The target was a bacterial four-helix bundle protein, and the binder was a nanobody (VHH) of 122 residues. The binding site lay on a helical face of the bundle.

Target sequence: MRKDKLSEQSMNFSIAIIGLVKELKTKKESIICSQIGRSGTSIGANIREAQYAHGKADFIAKLQIALKESNETGYWLELLCKTKYINETQYKELDAMCTSLRVMLISSVNTAKEKQGGAEK

Starting nanobody sequence: EVQLLESGGGEVQPGGSLRLSCAASGSTSGILLMSWYRQAPGKQREWVSTIVPNGVTRYAESVKGRFTISRDNAKNTLYLQMSSLRAEDTAVYYCARLYKDRSDPGRLRRYWGQGTLVTVKP

The two are predicted to dock like this:
Amino acid sequence: MRKDKLSEQSMNFSIAIIGLVKELKTKKESIICSQIGRSGTSIGANIREAQYAHGKADFIAKLQIALKESNETGYWLELLCKTKYINETQYKELDAMCTSLRVMLISSVNTAKEKQGGAEK
Amino acid sequence: EVQLLESGGGEVQPGGSLRLSCAASGSTSGILLMSWYRQAPGKQREWVSTIVPNGVTRYAESVKGRFTISRDNAKNTLYLQMSSLRAEDTAVYYCARLYKDRSDPGRLRRYWGQGTLVTVKP
């Protein structure tokens, strides 16, 4: 598992999300702003919690929460774009970063489940 | 300090191909993404394509299927392979890198190259 890359990229994404939240506040958008601020930063928070997990099941559960938050964040990004609070450039760049995290999370969960579920030795 | 230098521009016939390069010098730590933009005469700079560290890519609809973004980490170089070029692709092409601001981590900083001209002429 590539914990250093996942941790680093999730922190980078959280920083980008905070920048977006600050921008949305200047546009007086507060509904989606609150939701994406929570979901977007929760990805990295749950990845960090997985590093301190008690056992494999807890590790998988924390990464699955991070994965769920990444899916929710992707939805908020699309909504912000379709309602013209962010332009196509902002959306596509943030979506690329969010998708990158989702891909890495899926891979990490699958690897952990294979070791837990008695995948071929 | 990050410095970016584009190359590979030139004149090409419609339907032709070009490969743009963007060599970077300076620190590579903290990169969030790398992008290509372009600016036609009298128009605003527009986004073309983005690649992130693990290889996920995105493209503007106008270039999807014709342009391919890639990178070589060992050479610290970003590429844009352009094919099926059209007159509307004529522009100055810029590469950009997005970094975390070291002195204000709640802010992002984008560095730009100086551009390379692509002209598609009949």

The site drew on two helical stretches of the target, Q9 to K22 and T89 to M104. It mixed nonpolar side chains (I15, A16, A96, M97) with polar and charged ones (N12, K92, E93, D95). Residues are numbered sequentially along each chain, without an antibody numbering scheme. All structures and binding outcomes were computed, and none had experimental support. Each mutant was made from, and compared with, the best design at that point, called the parent.

## Mutant 1: L33→V

The predicted effect of L33→V on affinity was detrimental. In the parent, this CDR1 leucine rested against target E93 and M97, and valine kept both contacts. The shorter, β-branched side chain may have filled the space less well. The starting design remained the parent.

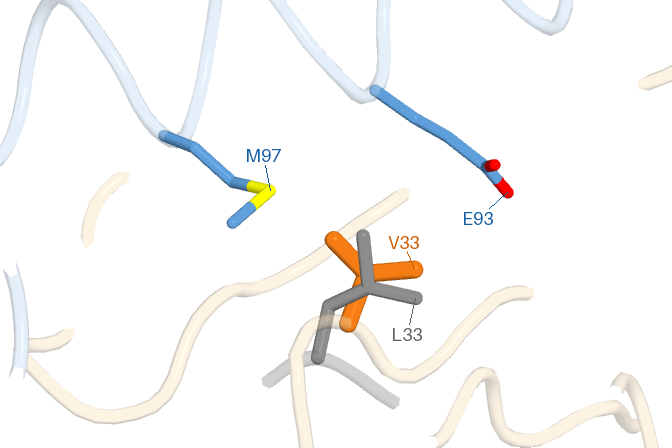
Binder replacement L33→V, with the old side chain in gray, the new one in orange, and target E93 and M97 in blue. Throughout, dashed lines are the polar contacts of just the one model drawn; only those that persist from model to model count as bonds in the text.

## Mutant 2: R110→K

By the model's reckoning, R110→K gave about as good a binder as the parent. This CDR3 arginine formed a salt bridge with target E93, which lysine preserved, suggesting that either positive side chain could serve. Elsewhere, binder R58 lost its packing against target K92. The replacement was not kept.

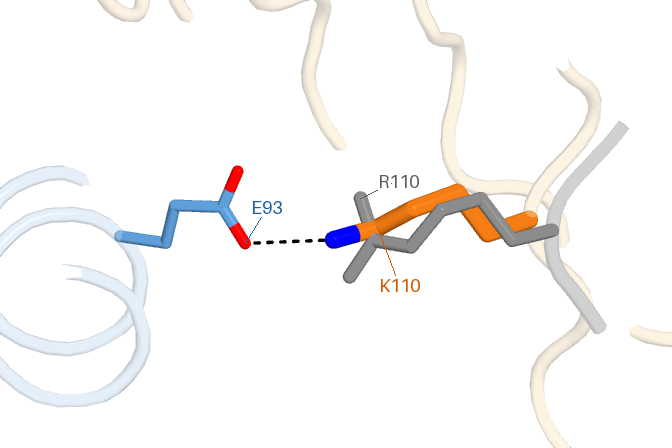
Binder replacement R110→K beside target E93.

## Mutant 3: L33→E

L33→E was predicted to render the nanobody far less potent at binding the target. The leucine had contacted target E93 and M97, whereas the mutant could not be placed reliably. Glutamate would remove nonpolar surface and bring a negative charge near target E93, a plausible cause of the decline.

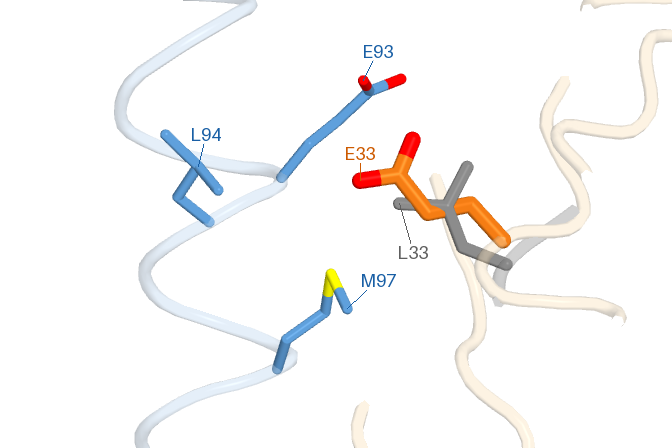
The L33→E mutant laid onto the parent's pose, with target E93, L94 and M97.

## Mutant 4: L108→Y

The modelled interface of L108→Y was likely much worse than the parent's. In CDR3, leucine lay against target I15 and A16, but tyrosine made no consistent contact. This small nonpolar patch seemed to suit an aliphatic side chain better than a long, hydroxyl-bearing aromatic one.

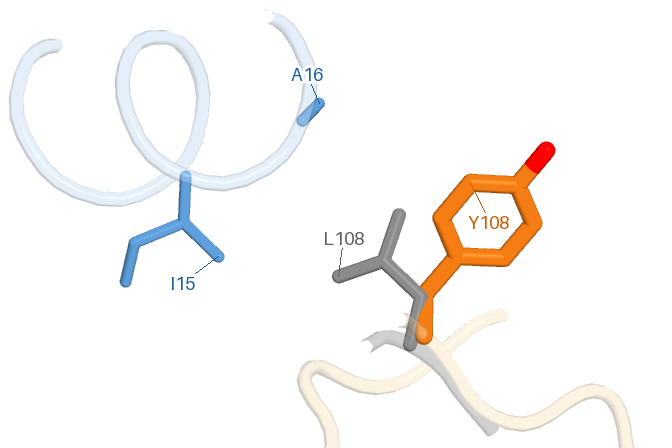
Binder replacement L108→Y with target I15 and A16.

## Mutant 5: P105→F

Essentially no effect on affinity was expected from P105→F. The CDR3 proline only grazed target I15, and phenylalanine found no stable partner, consistent with a position at the edge of the interface. Binder T50 gained a hydrogen bond to target E93 without evident benefit, and the parent was retained.

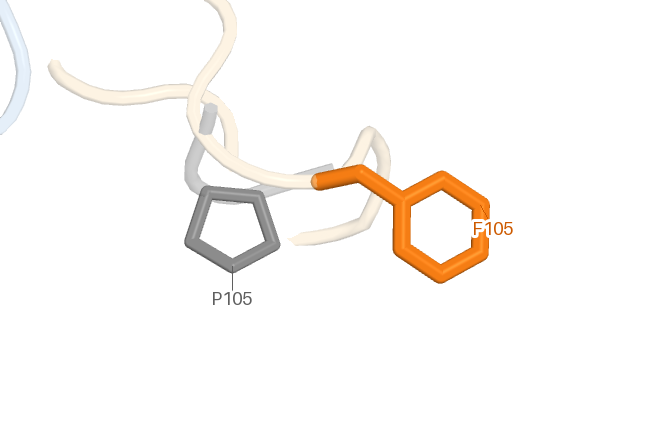
Binder replacement P105→F, with no target residue near enough to be drawn.

## Mutant 6: K100→G

The model judged K100→G a weaker binder than the parent. This CDR3 lysine had hydrogen-bonded to target N12 and leaned on target I15, and glycine did neither. Lysine's carbon chain and polar tip probably suited this pairing of nonpolar and polar neighbours.

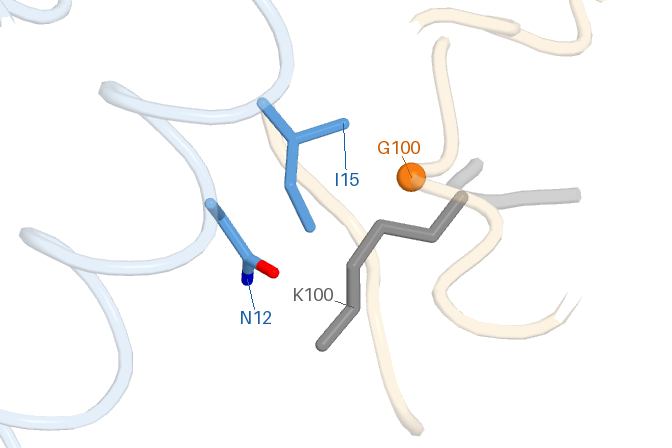
Binder replacement K100→G with target N12 and I15.

## Mutant 7: V56→L

V56→L was predicted to make the nanobody more potent at binding the target. In CDR2, valine touched target A96, T99 and S100, and leucine kept the last two. New packing appeared elsewhere, between binder N54, L98 and R110 and target M104, E93 and T89, respectively. Meanwhile, binder L33 lost contact with target M97, and binder S35 and Y37 lost their hydrogen bonds to target E93. The larger side chain may have favored a better overall fit, although no single contact explained the gain. This mutant became the parent.

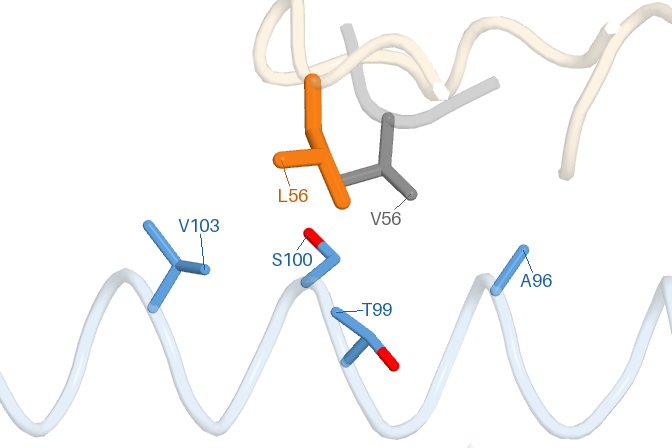
Binder replacement V56→L with target A96, T99, S100 and V103.

## Mutant 8: P105→L

For P105→L, the computed interface was likely far poorer than the parent's. Proline had only brushed target I15, yet the mutant had no dependable binding pose. The contacts did not explain this. Nor did the loss of proline's rigidity alone, since phenylalanine had been tolerated here in the earlier parent.

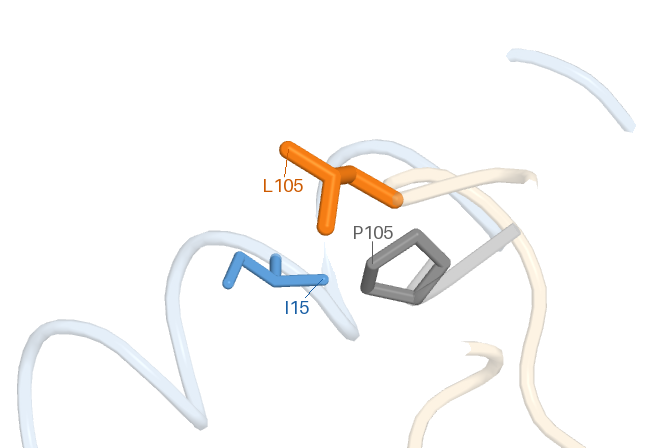
Binder replacement P105→L near target I15.

## Mutant 9: P53→N

The expected effect of P53→N on affinity was beneficial. This CDR2 proline made only marginal contact with target Q9, whereas asparagine formed a hydrogen bond to it. Binder L33 also regained its contact with target M97. An amide can both donate and accept hydrogen bonds, which probably made it a better partner for glutamine. The replacement was carried forward alongside V56→L.

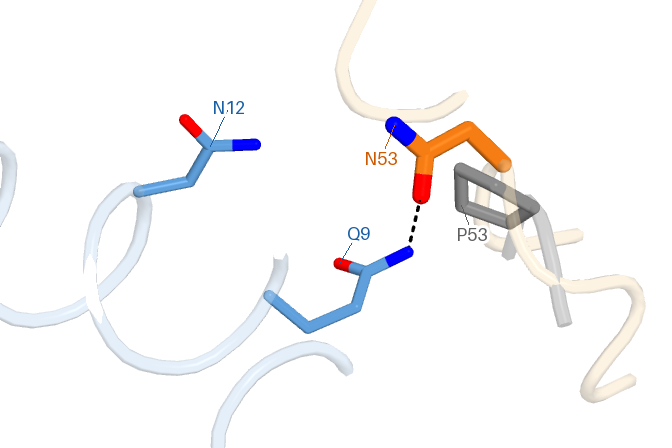
Binder replacement P53→N with target Q9 and N12.

## Mutant 10: R110→Q

According to the model, R110→Q gave a much weaker binder than the parent. Arginine had lain against target T89 and E93 and formed a salt bridge with the latter. With glutamine, no reliable complex emerged. Given the earlier tolerance of lysine, this pointed to a need for positive charge.

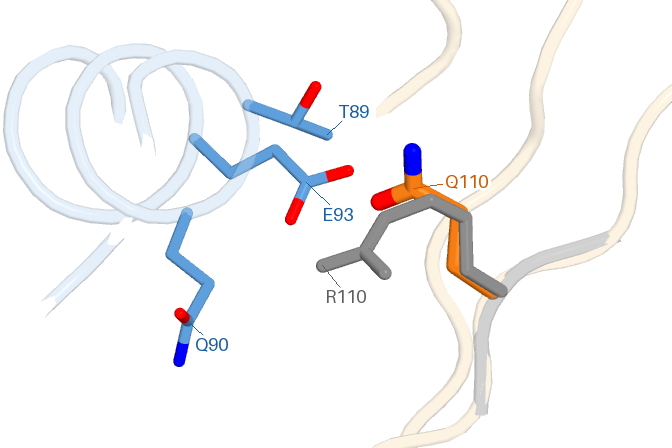
The R110→Q mutant laid onto the parent's pose, with target T89, Q90 and E93.

## Mutant 11: L32→S

L32→S was expected to leave the nanobody far less able to bind. The CDR1 leucine spanned both helical stretches by touching target N12 and M97. Serine held neither contact, and the pose shifted. Binder N53 lost its hydrogen bond to target Q9, and binder K100 lost its hold on target N12. New contacts, from the binder's G30 backbone to target E8 and from binder Y37 to target T89 and E93, did not compensate. The leucine therefore appeared to help set the nanobody's orientation.

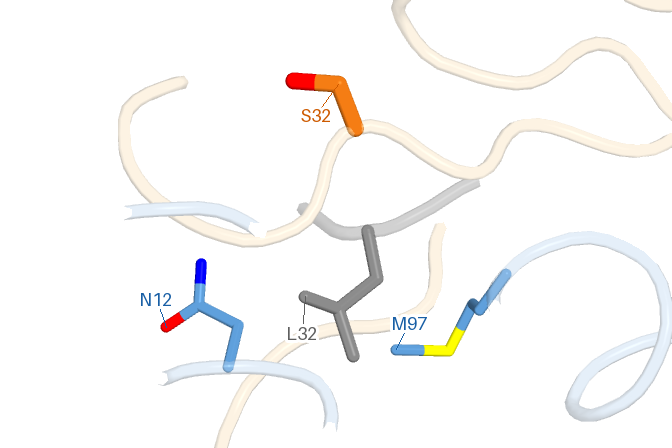
Binder replacement L32→S with target N12 and M97.

## Mutant 12: L32→K

The predicted interface of L32→K was likely much worse than the parent's. Leucine had sat against target N12 and M97, but the lysine mutant could not be positioned with confidence. Since both a short polar side chain and a long charged one fared badly, the position seemed to require nonpolar bulk.

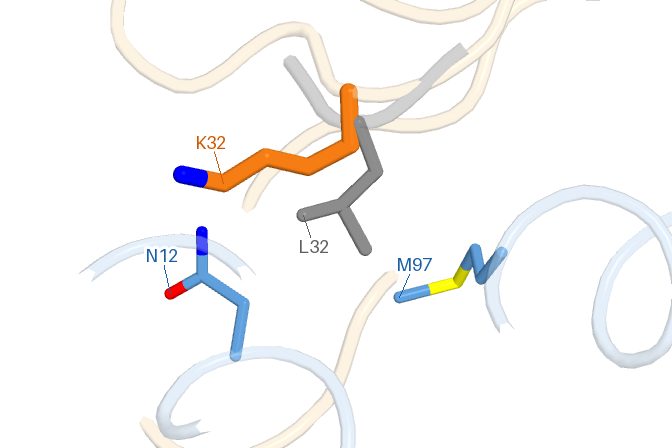
The L32→K mutant laid onto the parent's pose, with target N12 and M97.

## Mutant 13: L56→Y

L56→Y had a beneficial effect on predicted affinity. In the current parent, the CDR2 leucine contacted target T99, S100 and V103. Tyrosine met the same residues, while binder N54 lost a hydrogen bond to target S100, so the contacts alone did not account for the gain. The broad ring may have covered this part of the helix more fully, in keeping with the earlier benefit of leucine over valine. This mutant, which retained binder N53, became the parent.

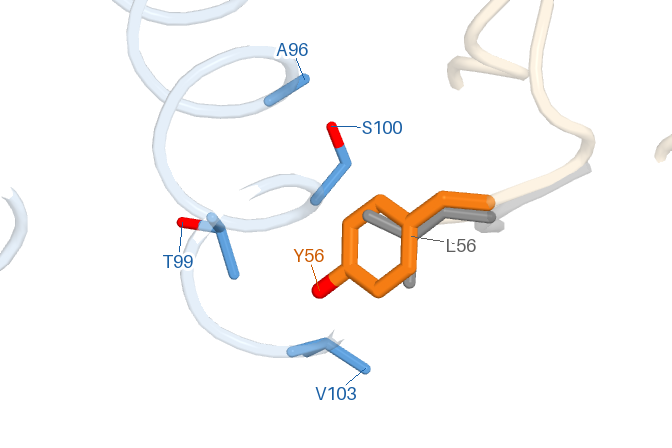
Binder replacement L56→Y with target A96, T99, S100 and V103.

## Mutant 14: G106→K

The model rated G106→K about as good a binder as the parent. The CDR3 glycine scarcely reached target I15 and G19. Lysine settled against target G19 and K22, but brought its positive charge close to that of K22. The added packing and the repulsion may have cancelled out, and the replacement was not kept.

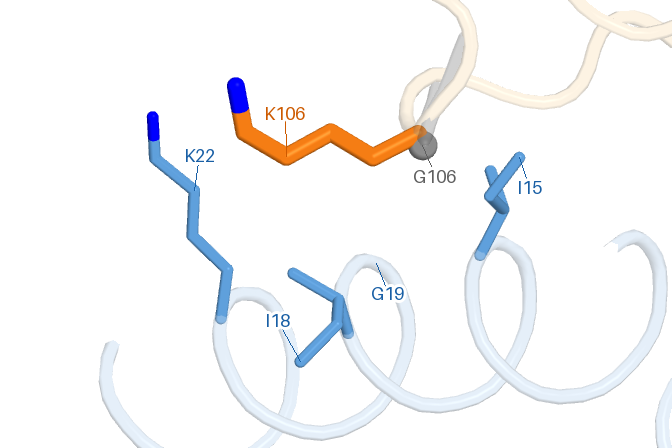
Binder replacement G106→K with target I15, I18, G19 and K22.

## Mutant 15: L33→Y

L33→Y was predicted to make the nanobody a far less potent binder. Leucine had fitted against target E93 and M97, whereas tyrosine yielded no trustworthy pose, perhaps because its ring was too large. Together with the valine and glutamate results, this suggested that both size and nonpolar character mattered at this CDR1 position.

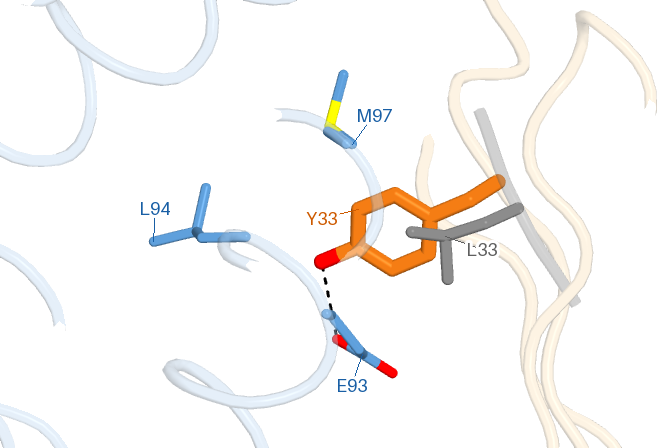
The L33→Y mutant laid onto the parent's pose, with target E93, L94 and M97.

## Mutant 16: V52→F

With V52→F, the modelled interface was likely far worse than the parent's. The CDR2 valine rested on target A96, and phenylalanine additionally reached target M97 and S100. However, binder Y56 lost contact with target T99, and the hydrogen bond to target Q9 passed from binder N53 to N54. The ring may have gained its own contacts by displacing its neighbours.

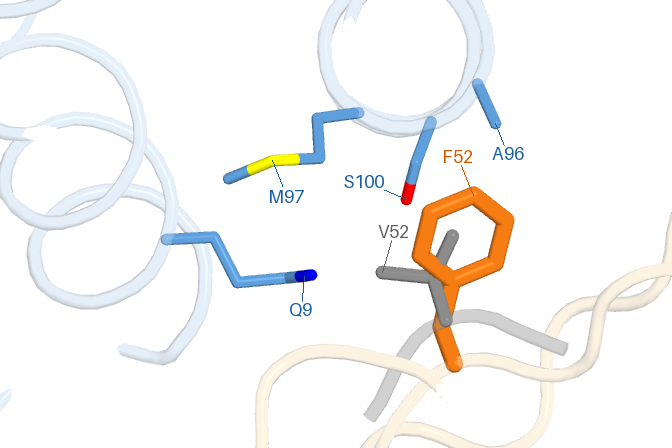
Binder replacement V52→F with target Q9, A96, M97 and S100.

## Mutant 17: V52→S

The computed effect of V52→S on affinity was strongly detrimental. Valine had provided a nonpolar contact with target A96, and the serine mutant had no reliable placement. With both a larger aromatic and a smaller polar residue disfavored, the position appeared to need a compact hydrophobic side chain.

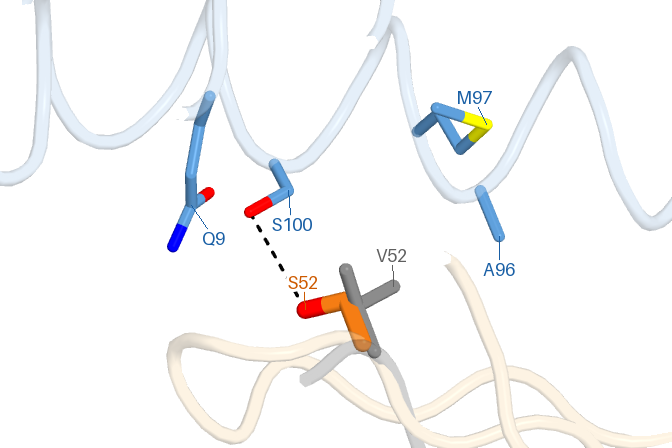
The V52→S mutant laid onto the parent's pose, with target Q9, A96, M97 and S100.

## Best design and target preferences

The best design was mutant 13, which differed from the starting nanobody by P53→N/V56→Y. It was predicted to bind far better than the start, and its interface was modelled with confidence.

Final nanobody sequence: EVQLLESGGGEVQPGGSLRLSCAASGSTSGILLMSWYRQAPGKQREWVSTIVNNGYTRYAESVKGRFTISRDNAKNTLYLQMSSLRAEDTAVYYCARLYKDRSDPGRLRRYWGQGTLVTVKP

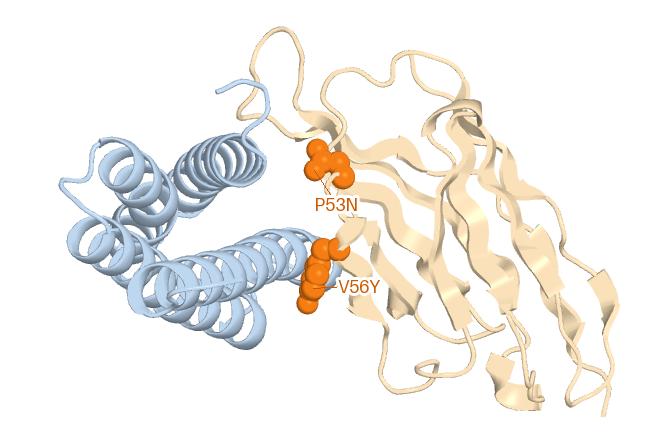
The whole final complex, with the target in pale blue, the binder in pale orange, and the side chains of P53→N/V56→Y as orange spheres.

The predictions favored a binder with closely fitted aliphatic side chains: L32 against target N12 and M97, L33 against target E93 and M97, V52 on target A96, and L108 on target A16. Around these, they favored a positive charge at binder position 110 for target E93, lysine at binder position 100 for target N12 and I15, and a hydrogen-bonding residue at binder position 53 for target Q9. Binder W47 against target K92, R58 paired with target D95, and L98 against target E93 also formed part of the final interface but were not varied.

Added bulk was favored at binder position 56, where tyrosine lay across target T99, S100 and V103. In contrast, the predictions argued against aromatic rings at binder positions 33, 52 and 108, polar or charged residues at 32, 33 and 52, shorter side chains at 33 and 100, and loss of the charge at 110. The replacements at the peripheral binder positions 105 and 106 offered no predicted gain, and leucine at 105 was strongly disfavored.